Interviewer: How can an antibody cover exposed tyrosines and isoleucines while also satisfying the polar groups between them? That is the problem at this site on UPF0297 protein AN477_23500 from Alicyclobacillus.

The target is: MVNFDHTMRYEAKSENEAAKKAFQLAYRALSEKGYNPVYQIAGYLISGDPAYITNHLDARNTIRRIERDELIEELVRAYAEQHGQNSRG

The starting Fv is: VH: QVQLQQSGPRLVRPSQTLSLTCAISGDSITSSGIHWSWIRQSPSRGLEWLGRTIYADRWLNYYAVSVKSRITVNPDTSRNQFTLQLNSVTPEDTALYYCARLDLEDRGAEAFDYWGQGTLVTVSS VL: QSALTQPASVSGSPGQSITISCTGTSSDVRYFDSVSWYQQHPDKAPKVLLYDVSKRASGVSSRFSGSKSGNTASLTISGLQAEDQADYHCSSPAGPLSNVFGGGTKLTVL

Co-folded model of the target and the binder:
């Protein structure tokens, strides 16, 4: 039952910036094209099919360079940080 | 030009497995941005999407919640075809079954652009 | 029953314009966005007419047009012809990997 919080705090300084930028770009590019970014990015993460991500702003190529498990890990990390799941506060 | 040719039995008894095949010509079952689907049509439910099979780095199947416990879609790359298996059928599964190509042409503007000819499957004792 | 609501039937005379609606108000349609339309003649498979709301499929007459406002998409057929008599279906993604259809509309050309 030992909390591995020290490992997560250690990794906080090495957030996956490439994954964060890829998500931000995909969201923006899909929004500019008039698509729902949440559904489209979820479709990509579930299926592995890059056709869900537009070529606009080179978003498709940018997100493809990152392994999907790394993308998913970054989402989990960011959600946990935003909602204070790893903090005592 | 893309053509989808269906085959399979037209009569199935209750509790048995419905099995249909869709053979693809003019396209590849592994084509990028293309998902392969089964859809059925009945007077009471209209058109009903059943599921899809997807190839990217590996095969993934995704099914409608209403049939997900009974359905399997099997791709066969060597024959360029995919099958529908629906287990434990009841008379409510009587329908006209279609295979269809789902094209993600517009990054989520999904369109069923090619359809098989349809197979009327009757489930009755 | 259907996640997308369509009128059961509509009718028009040759040369008129008619409109068929498709409304996505069910909780099963988390995102009513990229609507597609299909024409189905008796004993035939459906044929795609429009996708992404208003884009015509290859070979489809410019008499067919589509629009969407809020939760309602519309298919408009102008210059109605006898061969337009058919069933018309709308479809939408219901979630990232799932699809739903409307109940269908029978168009009668009088």
């Amino acid at each position: 039952m030992v909390n591995f919080d020290h490992t997560m705090r250690y990794e906080a300084k090495s957030e996956n910036e490439a994954a964060k930028k890829a998500f931000q770009l995909a969201y923006r590019a899909l929004s500019e094209k008039g698509y729902n970014p949440v559904y489209q990015i979820a479709g990509y993460l579930i299926s592995g099919d890059p056709a869900y991500i537009t070529n606009h702003l080179d978003a498709r190529n940018t997100i493809r360079r990152i392994e999907r498990d790394e993308l998913i890990e970054e989402l989990v990390r960011a959600y946990a940080e935003q909602h204070g799941q790893n903090s005592r506060g | 030009q893309v053509q989808l040719q269906q085959s399979g039995p037209r009569l199935v008894r209750p509790s048995q497995t419905l099995s249909l095949t869709c053979a693809i010509s003019g396209d590849s079952i592994t084509s990028s941005g293309i998902h392969w689907s089964w859809i059925r049509q009945s007077p009471s439910r209209g058109l009903e999407w059943l599921g899809r099979t997807i190839y990217a780095d590996r095969w993934l199947n995704y099914y409608a919640v209403s049939v997900k416990s009974r359905i399997t879609v099997n791709p066969d790359t060597s024959r360029n075809q995919f099958t529908l298996q629906l287990n434990s059928v009841t008379p409510e599964d009587t329908a006209l079954y279609y295979c269809a190509r789902l094209d993600l042409e517009d990054r989520g503007a999904e369109a069923f652009d090619y359809w098989g000819q349809g197979t009327l499957v009757t489930v009755s004792s | 029953q259907s996640a997308l609501t369509q009128p059961a039937s509509v009718s028009g005379s040759p040369g008129q314009s008619i409109t068929i609606s498709c409304t996505g108000t069910s909780s099963d349609v988390r995102y009513f966005d990229s609507v597609s339309w299909y024409q189905q003649h008796p004993d035939k498979a459906p044929k795609v007419l429009l996708y992404d709301v208003s884009k015509r499929a290859s070979g489809v007459s410019s008499r067919f047009s589509g629009s969407k406002s809020g939760n309602t998409a519309s298919l408009t057929i102008s210059g109605l012809q006898a061969e337009d008599q058919a069933d018309y279906h709308c479809s939408s993604p219901a979630g990232p990997l799932s699809n739903v259809f409307g109940g269908g509309t029978k168009l009668t050309v009088l």

Designer: Every structure and outcome here is a computed prediction, untested by experiment. HC and LC mark the binder's heavy and light chains, each numbered sequentially. Each variant is compared with the template, the best design so far.

Interviewer: What does LC S34Y do?

Designer: It ranks about the same, so the template stays. In CDR-L1, serine has no steady contact, while tyrosine lies against target Tyr39 and hydrogen-bonds to Asn36 and Gln40. Packing lost elsewhere may offset that gain.

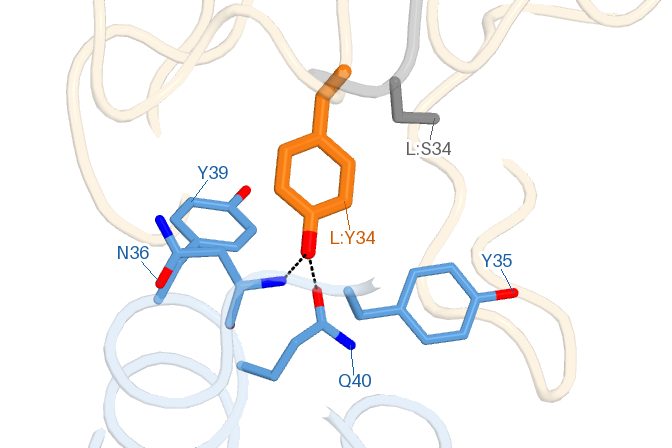
LC S34Y, old side chain gray and new orange, with target Asn36, Tyr39 and Gln40 in blue. Here and below, any dashes link polar atoms that lie close in one sampled model; the description keeps to bonds found in a majority of the models.

Interviewer: And HC R58W with LC R30M and P96M?

Designer: The calculation strongly disfavors them, and gives no reliable pose. In CDR-L3, LC Pro96 originally rests on target Tyr39 and Ala42. Losing that fit may outweigh removing HC Arg58's charge near target Arg68, but the replacements cannot be separated.

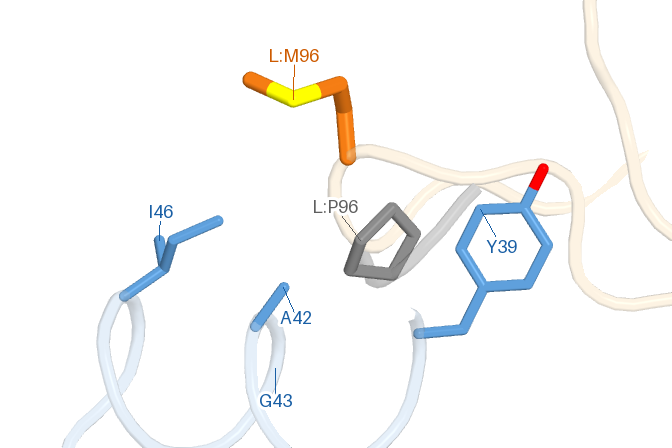
LC P96M laid onto the template's pose, with target Tyr39, Ala42 and Ile46.

Interviewer: What about HC R52E and G108A?

Designer: That variant ranks far lower, with uncertain placement. HC Arg52 hydrogen-bonds to target Tyr52 in the template, and HC Gly108 grazes target Gln40. Either charge reversal or crowding at the glycine could be responsible.

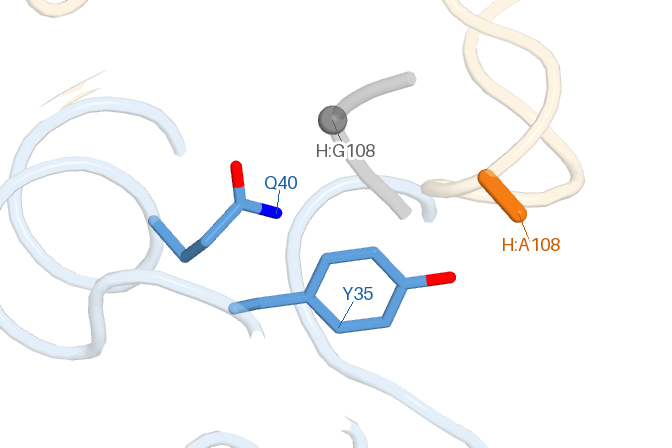
HC G108A laid onto the template's pose, with target Tyr35 and Gln40.

Interviewer: How does HC R107K fare?

Designer: It is predicted to bind about equally. This CDR-H3 arginine touches target Tyr35 and Thr54, its backbone bonding to Gln40. Lysine leans on target Tyr52 instead, apparently an even trade.

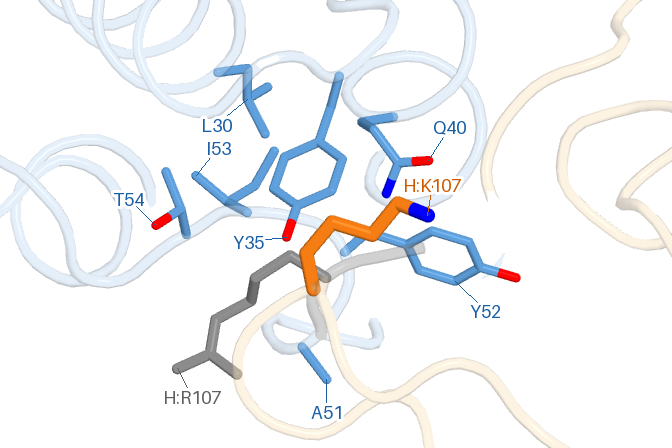
HC R107K with target Tyr35, Gln40, Tyr52 and Thr54.

Interviewer: And HC R52V?

Designer: The rank is essentially unchanged. Valine gives up this CDR-H2 position's hydrogen bond to target Tyr52, which suggests that the bond is dispensable.

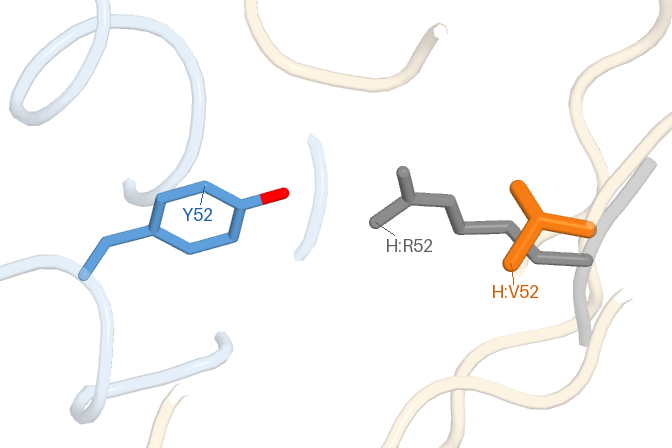
HC R52V with target Tyr52.

Interviewer: What of HC G33N, L104V and R107Y?

Designer: This is expected to be a much weaker binder, and no dependable complex emerges. In the template, HC Leu104 covers target Ala51 and Tyr52, and HC Gly33 skims target Asp49. Valine may fall short, or asparagine and tyrosine may crowd the site.

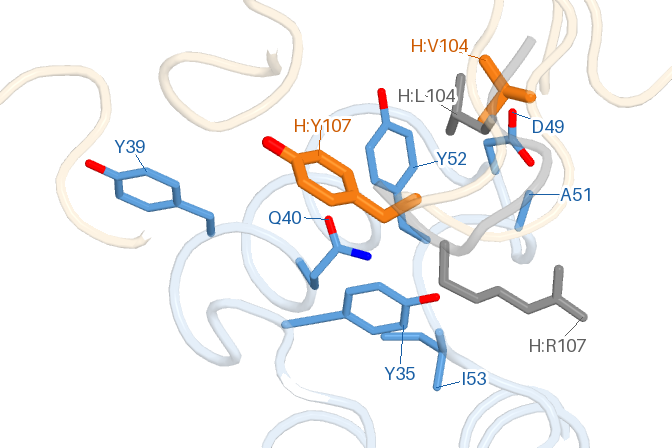
HC R107Y and L104V with target Tyr35, Ala51 and Tyr52.

Interviewer: HC I54L with LC R30G?

Designer: The pair ranks far lower, without a trustworthy pose. HC Ile54 originally meets target Ser47, and LC Arg30 only brushes target Tyr39. Such modest contacts do not explain the drop.

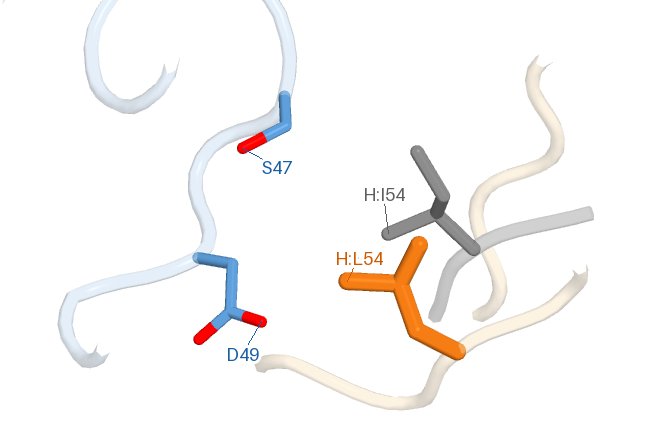
HC I54L with target Ser47 and Asp49.

Interviewer: How about HC E110K with LC G95L?

Designer: They are predicted to bind far worse, and the pose is unresolved. The original residues lightly touch target Tyr52 and Tyr39, respectively. Reversed charge or added bulk may disturb the CDR3 loops.

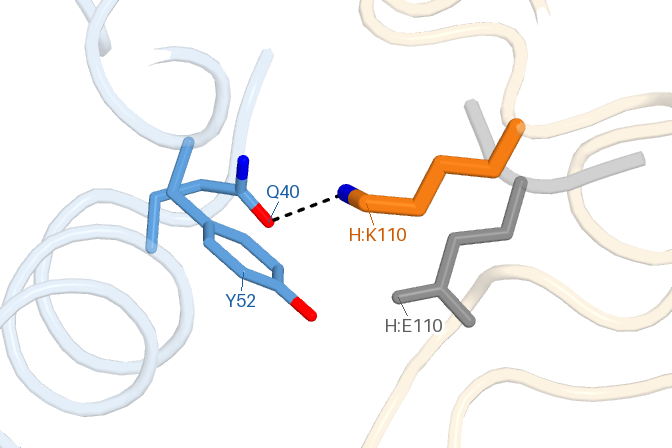
HC E110K with target Gln40 and Tyr52.

Interviewer: What happens with HC I54L and R107A plus LC S34Y?

Designer: This variant ranks higher and becomes the template. LC Tyr34 again adds bonds to target Gln40 and the Asn36 backbone, and HC Glu110 bonds to target Tyr39. HC Leu54 loosens contact with target Ser47, while HC Ala107 loses arginine's contacts in this model. Tyrosine alone makes no clear difference, so the benefit seems to need at least one of its companions.

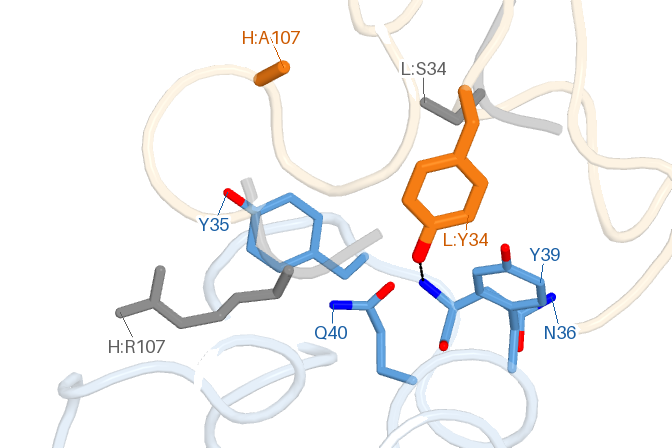
HC R107A and LC S34Y, the old binder laid onto the new pose, with target Tyr35, Asn36, Tyr39 and Gln40.

Interviewer: And HC L60G with A109Y?

Designer: The calculation favors the pair, and both carry forward. Glycine gives up leucine's contact with target Ser47, and framework HC Tyr62 takes it over, perhaps using the vacated space. Neither residue at HC 109 makes steady contact here, and the credit cannot be divided.

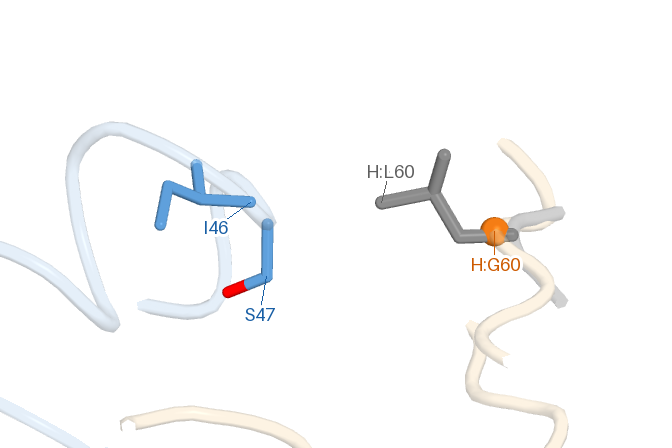
HC L60G with target Ile46 and Ser47.

Interviewer: What about HC D106L and A107Q with LC D33R?

Designer: They rank far lower. Leucine removes HC Asp106's salt bridge to target Arg60 and hydrogen bonds to Thr54 and Asn55. HC Ala107, which in this template touches target Tyr35 and Thr54, loses that packing as glutamine. New bonds, including one from LC Arg33 to the target Gly34 backbone, apparently cannot compensate.

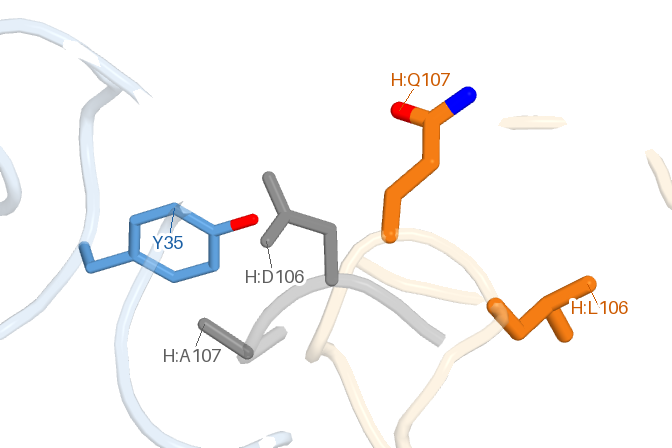
HC A107Q and D106L, the old binder laid onto the new pose, with target Tyr35.

Interviewer: HC E105I?

Designer: It is predicted to bind better and becomes the template. Glutamate only grazes target Arg60, and isoleucine only grazes Tyr35, so the effect may be indirect. HC Leu104 gains packing against target Ala51, and HC Tyr62 against target Ile46, although CDR-H3 loses some hydrogen bonds.

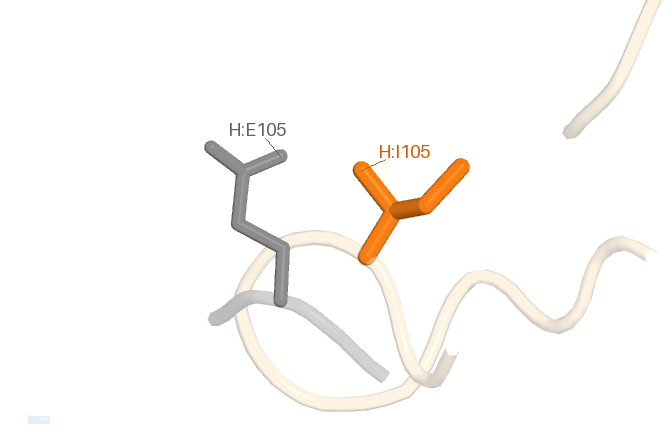
HC E105I, with no target residue close enough to draw.

Interviewer: How do HC A56Y and LC Y31M fare?

Designer: They are strongly disfavored. Where HC Ala56 touches target Asp49, tyrosine also reaches Gly48, Pro50 and Arg64. But methionine abandons LC Tyr31's packing against target Asn36 and Tyr39, and that ring may matter more than the added contacts.

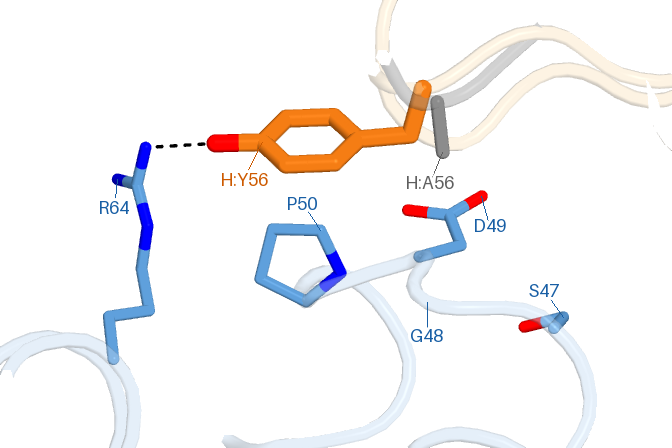
HC A56Y with target Gly48, Asp49, Pro50 and Arg64.

Interviewer: And HC A56M, G108K and Y109K?

Designer: A much weaker binder is expected. Methionine broadens contact around target Asp49, but HC Tyr109, by now resting on target Tyr35 and bonding to the Lys33 backbone, loses both contacts as lysine. Adjacent lysines, one replacing a flexible glycine, may also strain CDR-H3.

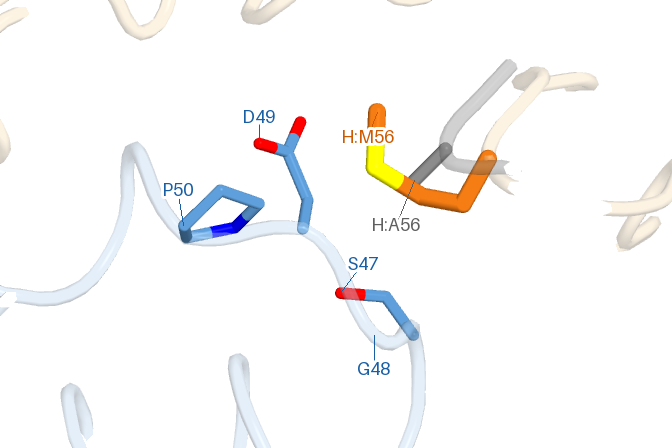
HC A56M with target Gly48, Asp49 and Pro50.

Interviewer: What of HC D106P with LC Y34L and P96R?

Designer: That variant ranks far lower. LC Leu34 still touches target Tyr39 but lacks the hydroxyl for bonding to Asn36 and Gln40. LC Arg96 loses proline's nonpolar fit against target Tyr39, Ala42 and Ile46. Both losses plausibly contribute, while HC 106 makes only glancing contact either way.

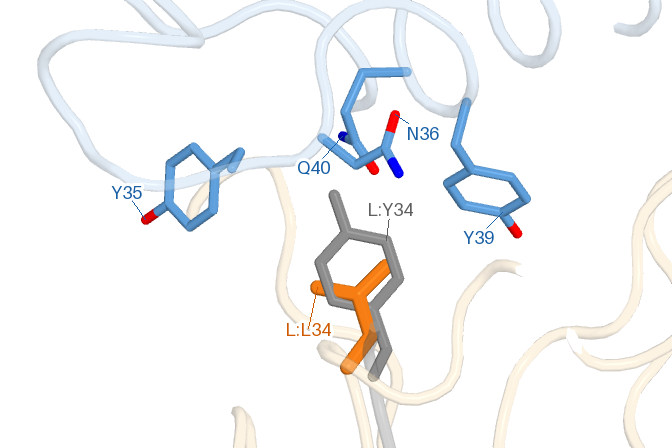
LC Y34L with target Asn36, Tyr39 and Gln40.

Interviewer: And HC A107R with E110Q?

Designer: The pair is predicted to bind worse. Arginine exchanges alanine's contacts with target Gln40 and Thr54 for Tyr35 and Ala51. Glutamine loses the hydrogen bond to target Tyr39, perhaps because an amide is a poorer acceptor than a carboxylate.

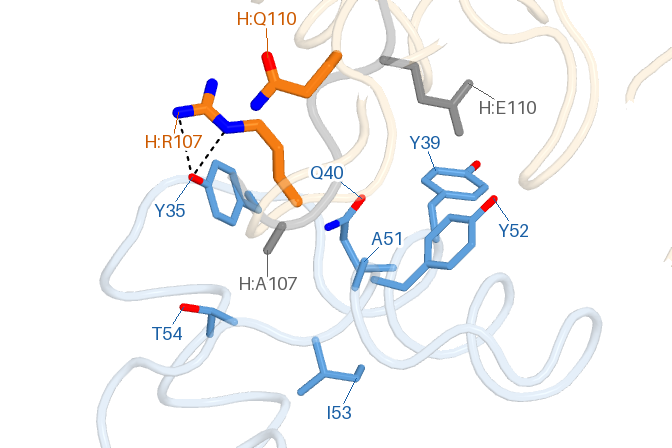
HC A107R and E110Q with target Tyr35, Tyr39, Gln40, Ala51 and Thr54.

Interviewer: Which design ranks highest overall?

Designer: The one carrying HC I54L, L60G, E105I, R107A and A109Y with LC S34Y. It ranks far above the start, with a confidently predicted interface.

Its sequence is: VH: QVQLQQSGPRLVRPSQTLSLTCAISGDSITSSGIHWSWIRQSPSRGLEWLGRTLYADRWGNYYAVSVKSRITVNPDTSRNQFTLQLNSVTPEDTALYYCARLDLIDAGYEAFDYWGQGTLVTVSS VL: QSALTQPASVSGSPGQSITISCTGTSSDVRYFDYVSWYQQHPDKAPKVLLYDVSKRASGVSSRFSGSKSGNTASLTISGLQAEDQADYHCSSPAGPLSNVFGGGTKLTVL

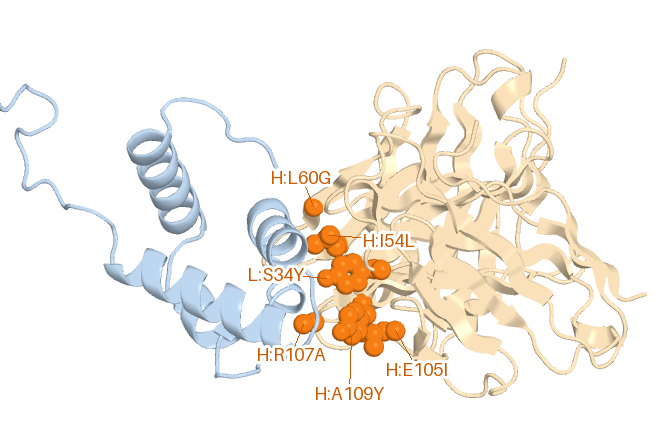
The whole complex, target pale blue and binder pale orange, with side chains that differ from the start as orange spheres.

Interviewer: So what does this target want from a binder?

Designer: The predictions favor surrounding target Tyr39 with rings and a hydrogen-bond acceptor: LC Tyr31, Tyr34 and Pro96, plus HC Glu110. LC Tyr34 also satisfies target Asn36 and Gln40. Nonpolar HC Leu104 and LC Leu97 cover target Tyr52, HC His35 bonds to target Asp49, and HC Tyr62 and Tyr109 lie against target Ile46 and Tyr35, respectively.

They also favor isoleucine at HC 105 and, in the combinations seen, small residues at HC 60 and 107. They disfavor variants that strip those tyrosines or the proline, enlarge the glycines at HC 33, HC 108 or LC 95, or remove the negative charge at HC 110. Those cautions all come from grouped replacements, so each individual position remains an inference.